Interviewer: What is the target?

Designer: ImmR, a helix-turn-helix transcriptional regulator from Bacillus.

Interviewer: And the site?

Designer: It spans helices near both ends of the chain and some loops, which a 93-residue minibinder meets with its strands and one helix. The structures are models, and every effect on binding comes from calculation rather than experiment.

Interviewer: Here is the target sequence: MTILGQRIKLSRKKRGLTQDALALKIKEKMDTETKVTKTTISNYETGYSSPSNETLVIISDVLDVSVDYLLGRSDDPELNAVQFTELRKEFNELIDMLEKMPKEKQDMLLDMMKAAVGHNKK

And the starting binder, our first baseline: MVKVLFLFYDEKDNEYLADLKTPEGEIVFIEIKYKETEKGEIALKLPVQFTKKKKGGDYTYRTVENSMILDSDEEAQKVAKLLILLIVEELNN

A model of the two together, with the target as the first chain:
Amino acid sequence: MTILGQRIKLSRKKRGLTQDALALKIKEKMDTETKVTKTTISNYETGYSSPSNETLVIISDVLDVSVDYLLGRSDDPELNAVQFTELRKEFNELIDMLEKMPKEKQDMLLDMMKAAVGHNKK
Amino acid sequence: MVKVLFLFYDEKDNEYLADLKTPEGEIVFIEIKYKETEKGEIALKLPVQFTKKKKGGDYTYRTVENSMILDSDEEAQKVAKLLILLIVEELNN
């Protein structure tokens, strides 16, 4: 997976688009015979293939983000953490749930967190 | 402090997506996806850590292939939320 693929996926989901819908919107703007399908989008998002420069510009227009953002040259500060703020309001409830879990589940959850952040071998 | 650049829950796909920036400038992409298997397991999807560089990307990828048996969709949603909070706290340490 690449930064480009991840940011295409994030931006697509922010717009509420399926891979099929994104493919259709890209095809419409290309006004060509080029085939853009759900599989094409999936390959971009997983990093199996990369869009051409022309296609990348169209993707940026459809998703209303800069090419620099998609390529990881800039961050998009317009995204704010409204959902994270709501998540933080649930903090005490979630901590209570963690404390009441069987120890086996607690250990598995902590192992998943540590693997995700990469502290496993230090 | 870790900066949350993006957080989204995709109810259609039972998926949490987050894009975080560490104080060191690293980009951490989190994807937690779950669905019911025949055994009631949750398949944890890939939190991924990226490091941007000015001359092109060096990327660090991590995959987590763990499953956790949960009792309900409601519990799975809460576990996903809790995992995101724990990751944010750990990255802040």

Mutations are in the binder, and the residues they contact are the target's. What about p.Leu5Met/p.Glu90Thr?

Designer: Leu5 rests against target Asp75, and Glu90 against Met113 and Val117. The candidate is about level with the baseline in silico, so nothing carries forward. Both replacements keep those contacts.

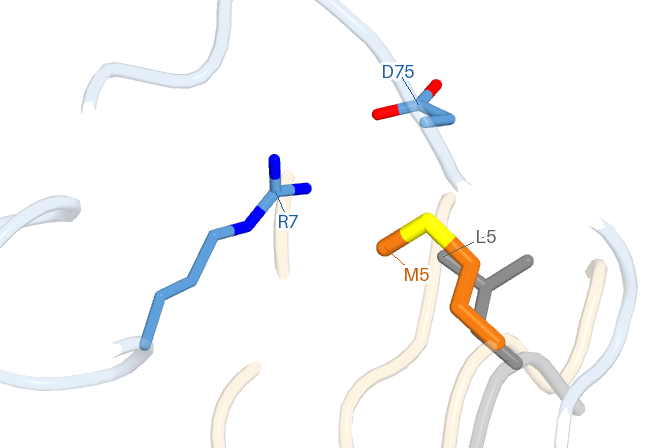
Binder p.Leu5Met near target Arg7 and Asp75, with the old side chain gray, the new one orange and target residues blue. The close-ups each come from a single predicted structure, whose polar contacts are dashed; the text counts only contacts that most of the models share.

Interviewer: And p.Glu15Ala/p.Lys81Tyr?

Designer: Glu15 forms salt bridges with target Lys9 and Lys13; Lys81 forms one with Glu90 and touches Leu87 and Leu94. This pair underperforms in silico. No reliable bound arrangement emerges, perhaps because both mutations remove paired charges.

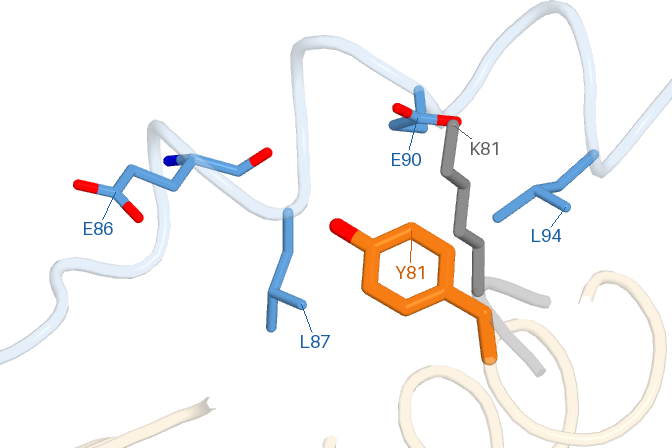
Binder p.Lys81Tyr with target Glu86, Leu87, Glu90 and Leu94.

Interviewer: What happens with p.Asp13Glu/p.Phe29Gly?

Designer: Asp13 pairs with target Lys13, while Phe29 covers Met1, Gln6 and Leu10. In silico there is little difference, and the baseline stays. Both positions lose most of their contact, though a new backbone hydrogen bond from binder Ala18 to target Gln6 may compensate.

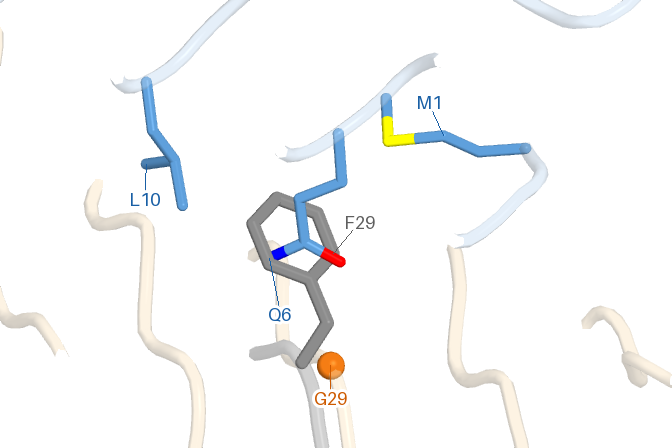
Binder p.Phe29Gly with target Met1, Gln6 and Leu10.

Interviewer: How about p.Leu46Met/p.Tyr59Phe?

Designer: Leu46, in a loop, has no stable partner; Tyr59 lies against target Ile3. The candidate outperforms in silico and becomes the baseline. Met46 reaches target Met112 and Phe59 keeps Ile3, so added nonpolar contact may explain it.

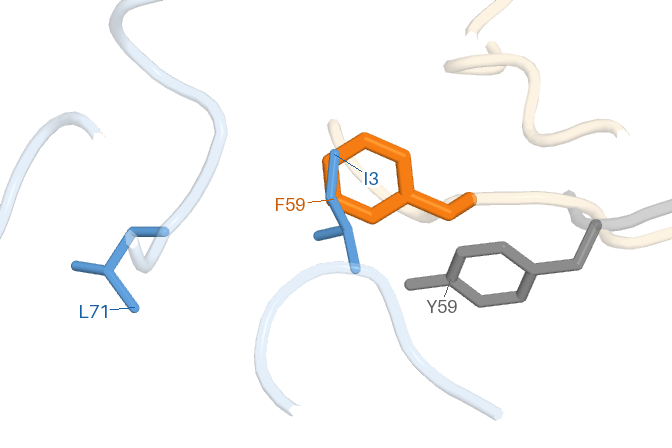
Binder p.Tyr59Phe near target Ile3 and Leu71, with the old binder overlaid on the new pose.

Interviewer: And p.Arg62Asn/p.Leu86Met?

Designer: Arg62 hydrogen-bonds to target His119, and Leu86 touches Met113. Together the mutations underperform in silico. Met86 adds target Leu109 and Leu110, but the shorter Asn62 lets go of His119, which may cost more.

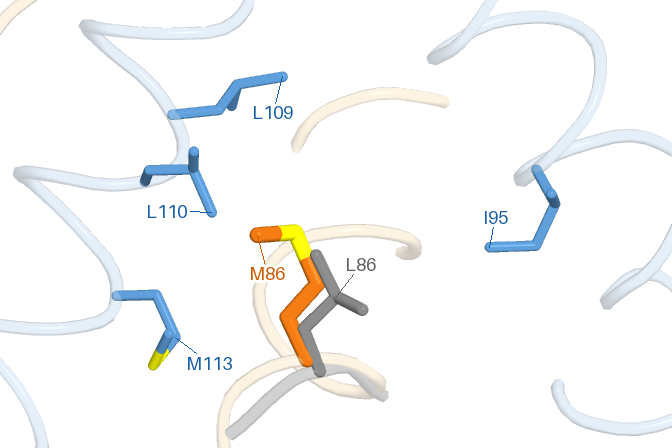
Binder p.Leu86Met with target Ile95, Leu109, Leu110 and Met113.

Interviewer: What of p.Leu7Phe/p.Leu85Glu?

Designer: Leu7 meets target Gln83, Phe84 and Leu87. Leu85, on the helix, nestles among Phe84, Leu87, Arg88 and Phe91. In silico, the candidate underperforms. Phe7 keeps its partners; Glu85 gains a salt bridge to Arg88 but loses Phe84. A charge probably suits this greasy patch poorly.

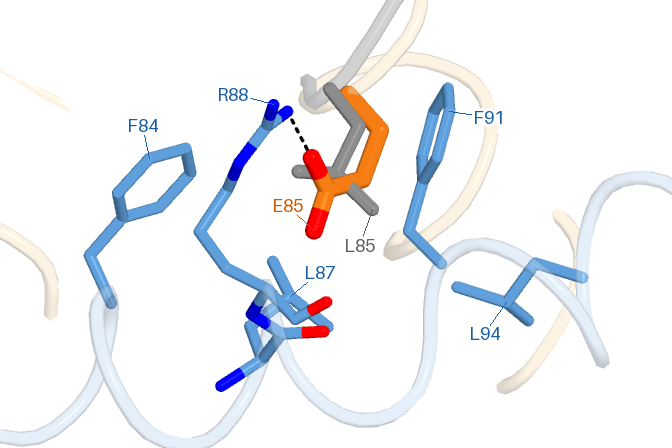
Binder p.Leu85Glu with target Phe84, Leu87, Arg88, Phe91 and Leu94.

Interviewer: And p.Lys21Arg/p.Leu85Pro?

Designer: Lys21 pairs with target Asp75, and Leu85 fills that same patch. The baseline holds, as this pair underperforms in silico. Arg21 keeps the bridge but approaches the positive target Arg7. Pro85 retains only Leu87 and Phe91, and may distort the helix.

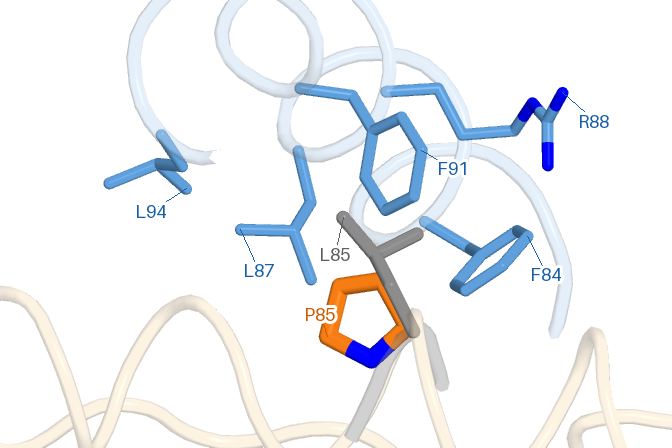
Binder p.Leu85Pro with target Phe84, Leu87, Arg88, Phe91 and Leu94.

Interviewer: What does p.Leu7Tyr/p.Leu83Tyr do?

Designer: Leu7 touches target Gln83, Phe84 and Leu87; Leu83 touches Leu109, Met112 and Met113. These mutations outperform in silico and carry forward. The tyrosines keep those partners, perhaps filling the space better, and binder Tyr61 and Asn66 gain hydrogen bonds to the target backbone.

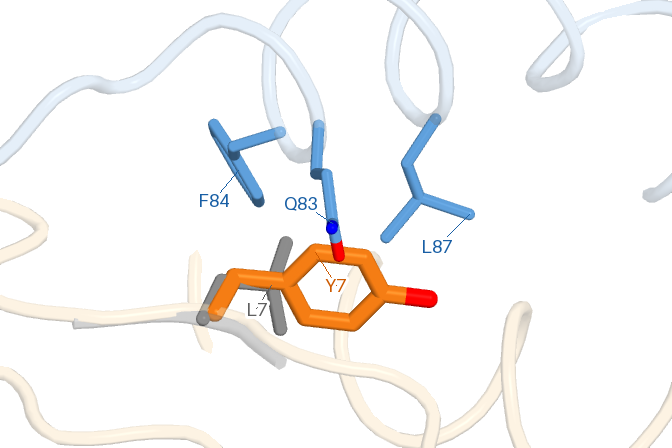
Binder p.Leu7Tyr with target Gln83, Phe84 and Leu87.

Interviewer: And p.Leu17Glu/p.Tyr83Phe?

Designer: Leu17 lies across target Lys9, Leu10 and Lys13; Tyr83 sits against Leu109, Met112 and Met113. The result underperforms in silico. Glu17 bridges both lysines and Phe83 keeps its neighbors, but binder Asn66 loses its bond to Met112. Either the charge beside Leu10 or the missing hydroxyl could be responsible.

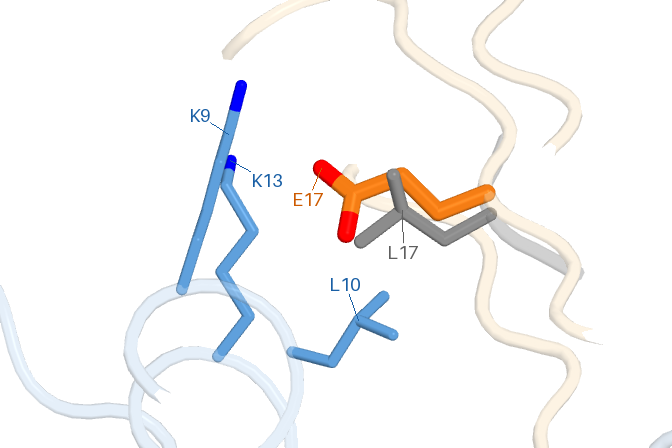
Binder p.Leu17Glu with target Lys9, Leu10 and Lys13.

Interviewer: How does p.Phe8Met/p.Asp19Glu fare?

Designer: Phe8 leans on target Lys13, and Asp19 on Leu10. Outperforming in silico, this becomes the baseline. Both contacts persist, Glu19 bridges to target Arg7, probably through its longer reach, and binder Tyr9 gains a backbone hydrogen bond to Gln83.

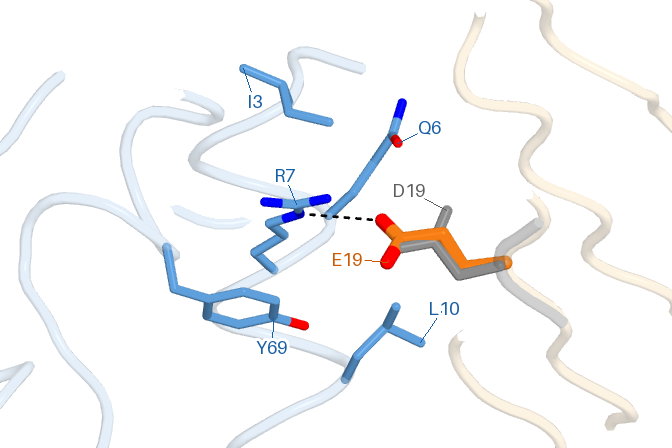
Binder p.Asp19Glu with target Ile3, Gln6, Arg7, Leu10 and Tyr69.

Interviewer: And p.Met8Arg/p.Glu19Tyr?

Designer: Met8 touches target Lys13; Glu19 holds Arg7 and Leu10. This candidate underperforms in silico. The binder shifts, putting Arg8 beside the like-charged target Arg73 and Tyr19 against Asn53 and Val57, while bridges to Lys13 break. Making this face more positive probably clashes with the basic target helix.

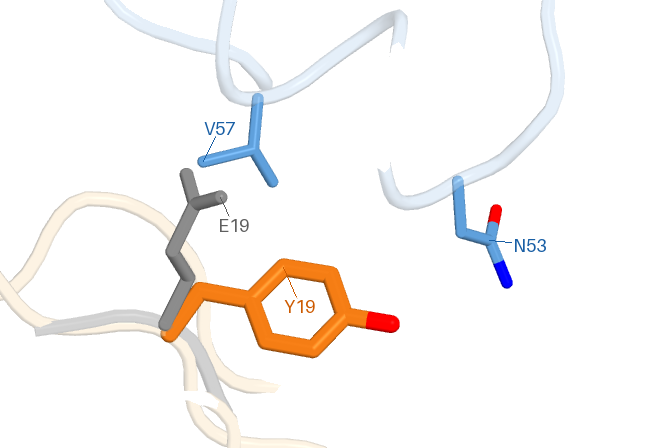
Binder p.Glu19Tyr near target Asn53 and Val57, with the old binder overlaid on the new pose.

Interviewer: What about p.Leu82Glu/p.Leu85Val?

Designer: Leu82 contacts target Leu94, Leu98 and Leu109; Leu85 occupies its patch by Phe84. The pair underperforms in silico. Glu82 keeps only Leu98, and Val85 only Leu87 and Phe91, suggesting that lost hydrophobic packing is the cost.

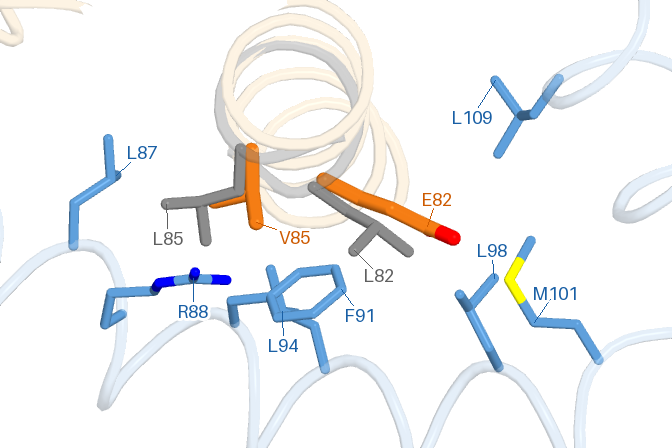
Binder p.Leu82Glu/p.Leu85Val with target Leu87, Arg88, Phe91, Leu94, Leu98, Met101 and Leu109.

Interviewer: And p.Phe29Leu/p.Ser67Asp?

Designer: Phe29 covers target Met1, Gln6 and Leu10; Ser67 grazes Met108 and Met112. Performance in silico is essentially unchanged, so the baseline remains. Leu29 keeps just Gln6, and Asp67 stays peripheral. Again, the ring at 29 looks dispensable.

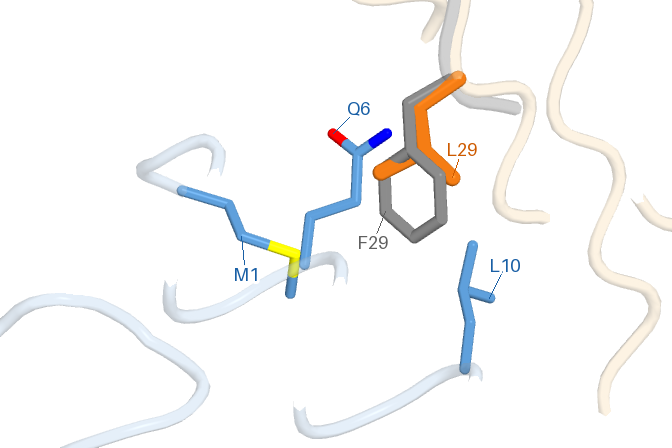
Binder p.Phe29Leu with target Met1, Gln6 and Leu10.

Interviewer: How about p.Phe6Asp/p.Ile27Ala?

Designer: Phe6 rests on target Leu10, and Ile27 on Ile3. In silico this underperforms. Asp6 finds a salt bridge with target Lys14, but Ala27 hardly reaches Ile3, and backbone bonds to Met1 and Ile3 disappear. The grip on the target's N-terminus seems to loosen.

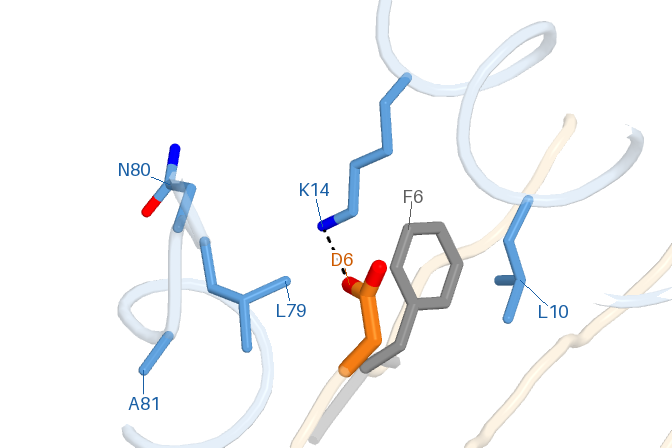
Binder p.Phe6Asp with target Leu10, Lys14, Leu79, Asn80 and Ala81.

Interviewer: And p.Ile84Ser/p.Glu90Asp?

Designer: Ile84 brushes target Leu87; Glu90 lies against Met113 and Val117. The candidate underperforms in silico. Ser84 loses touch, Asp90 keeps both partners, and binder Tyr9 loses its bond to Gln83. These small changes offer no clear explanation.

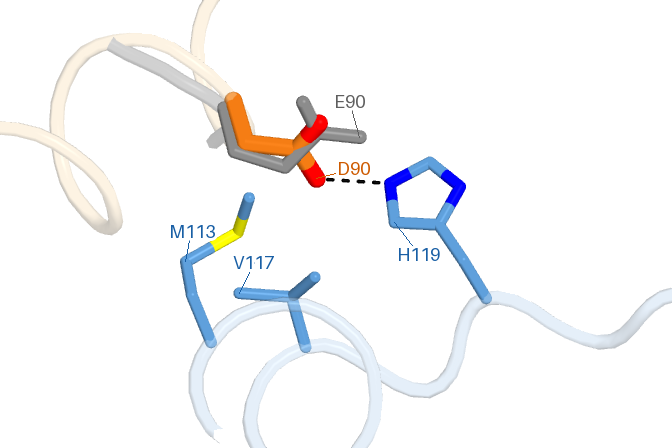
Binder p.Glu90Asp with target Met113, Val117 and His119.

Interviewer: What comes of p.Phe50His/p.Lys81Arg?

Designer: Phe50 touches target Ala116 and Val117; Lys81 touches Leu87 and pairs with Glu90. The combination outperforms in silico and is the new baseline. His50 hydrogen-bonds to the backbone of Ala116, while Arg81 preserves the salt bridge. The new bond may help, though neither mutation is isolated.

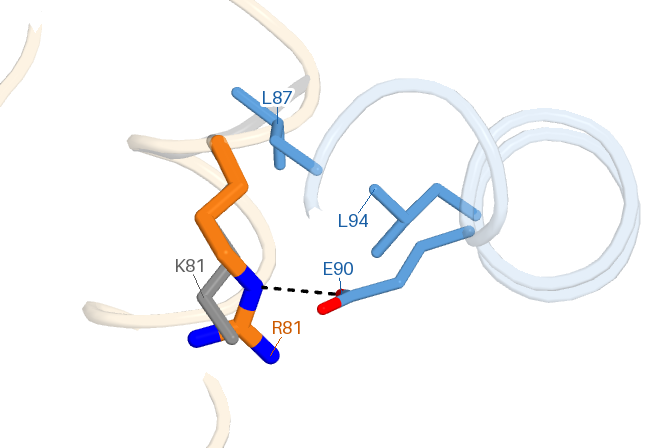
Binder p.Lys81Arg with target Leu87, Glu90 and Leu94.

Interviewer: And p.Met46Thr/p.Leu85Asn?

Designer: Met46 meets target Met112; Leu85 sits among Phe84, Leu87, Arg88 and Phe91. These underperform in silico. Thr46 scarcely reaches Met112, and Asn85 hydrogen-bonds to Leu87 and Arg88 but loses Phe84. Polar bonds apparently fail to repay the lost packing.

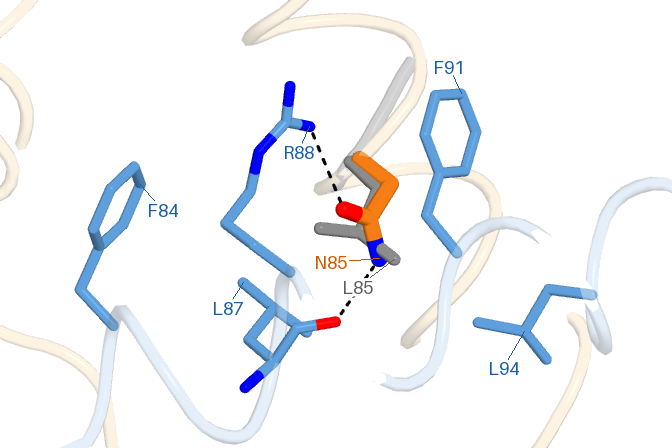
Binder p.Leu85Asn with target Phe84, Leu87, Arg88, Phe91 and Leu94.

Interviewer: What about p.Leu85Glu/p.Glu90Trp?

Designer: Leu85 has those same partners, and Glu90 touches target Met113 and Val117. Here too the candidate underperforms in silico. Trp90 spreads onto target Lys114, Lys121 and Lys122, but Glu85 loses Phe84 and Arg88. Every replacement of Leu85 gives up Phe84, a plausible shared cause, although each comes with another mutation.

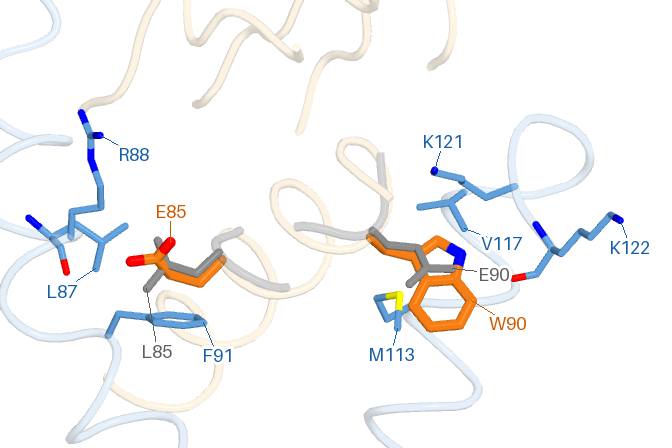
Binder p.Leu85Glu/p.Glu90Trp with target Leu87, Arg88, Phe91, Met113, Val117, Lys121 and Lys122.

Interviewer: And p.Val64Ala/p.Arg81Tyr?

Designer: Val64 contacts target Ala115 and Ala116; Arg81 touches Leu87 and bridges to Glu90. This underperforms by a wide margin in silico. Ala64 has no lasting contact, and Tyr81 keeps Leu87 but loses the bridge. Both candidates with Tyr81 suffer, suggesting that the positive charge matters.

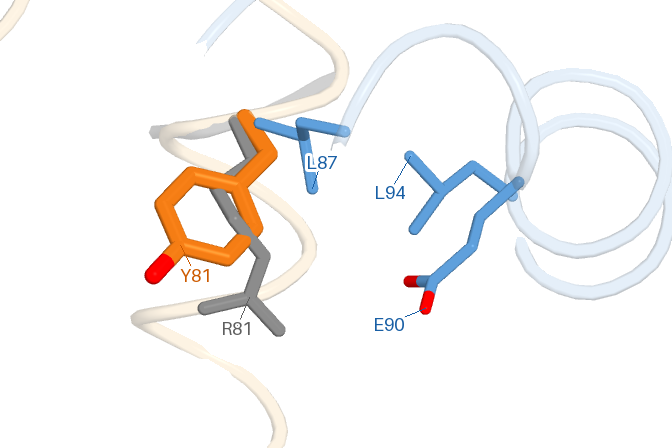
Binder p.Arg81Tyr with target Leu87, Glu90 and Leu94.

Interviewer: Which design is best overall?

Designer: The one carrying p.Leu7Tyr/p.Phe8Met/p.Asp19Glu/p.Leu46Met/p.Phe50His/p.Tyr59Phe/p.Lys81Arg/p.Leu83Tyr. It far outperforms the start in silico, with a confidently predicted interface. Its sequence is: MVKVLFYMYDEKDNEYLAELKTPEGEIVFIEIKYKETEKGEIALKMPVQHTKKKKGGDFTYRTVENSMILDSDEEAQKVARLYILLIVEELNN

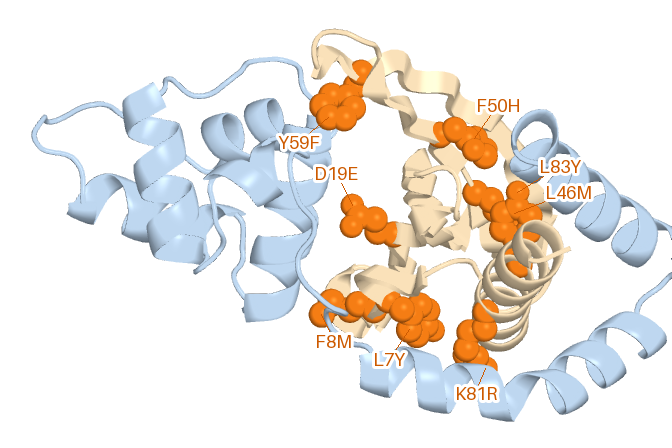
The final complex, with the target pale blue, the binder pale orange and side chains that differ from the start as orange spheres.

Interviewer: So what does this target want from a binder?

Designer: The predictions favor a hydrophobic helix face: binder Leu85 against target Phe84, Leu87 and Phe91, Leu82 against Leu94, Leu98 and Leu109, and Tyr83 by Met112 and Met113. Binder Tyr7, Ile27, Met46, Phe59 and Val64 extend the packing, while His50 and Arg62 supply hydrogen bonds. They also favor matched charges: acids at binder 15 and 19 facing target Lys9, Lys13 and Arg7, and a base at 81 facing target Glu90. Binder position 29 looks tolerant.

Since mutations come in pairs, individual effects remain inferences. Still, the predictions argue against shrinking the nonpolar anchors, removing those paired charges, or trading a hydrophobic side chain for a charged one merely to gain a salt bridge.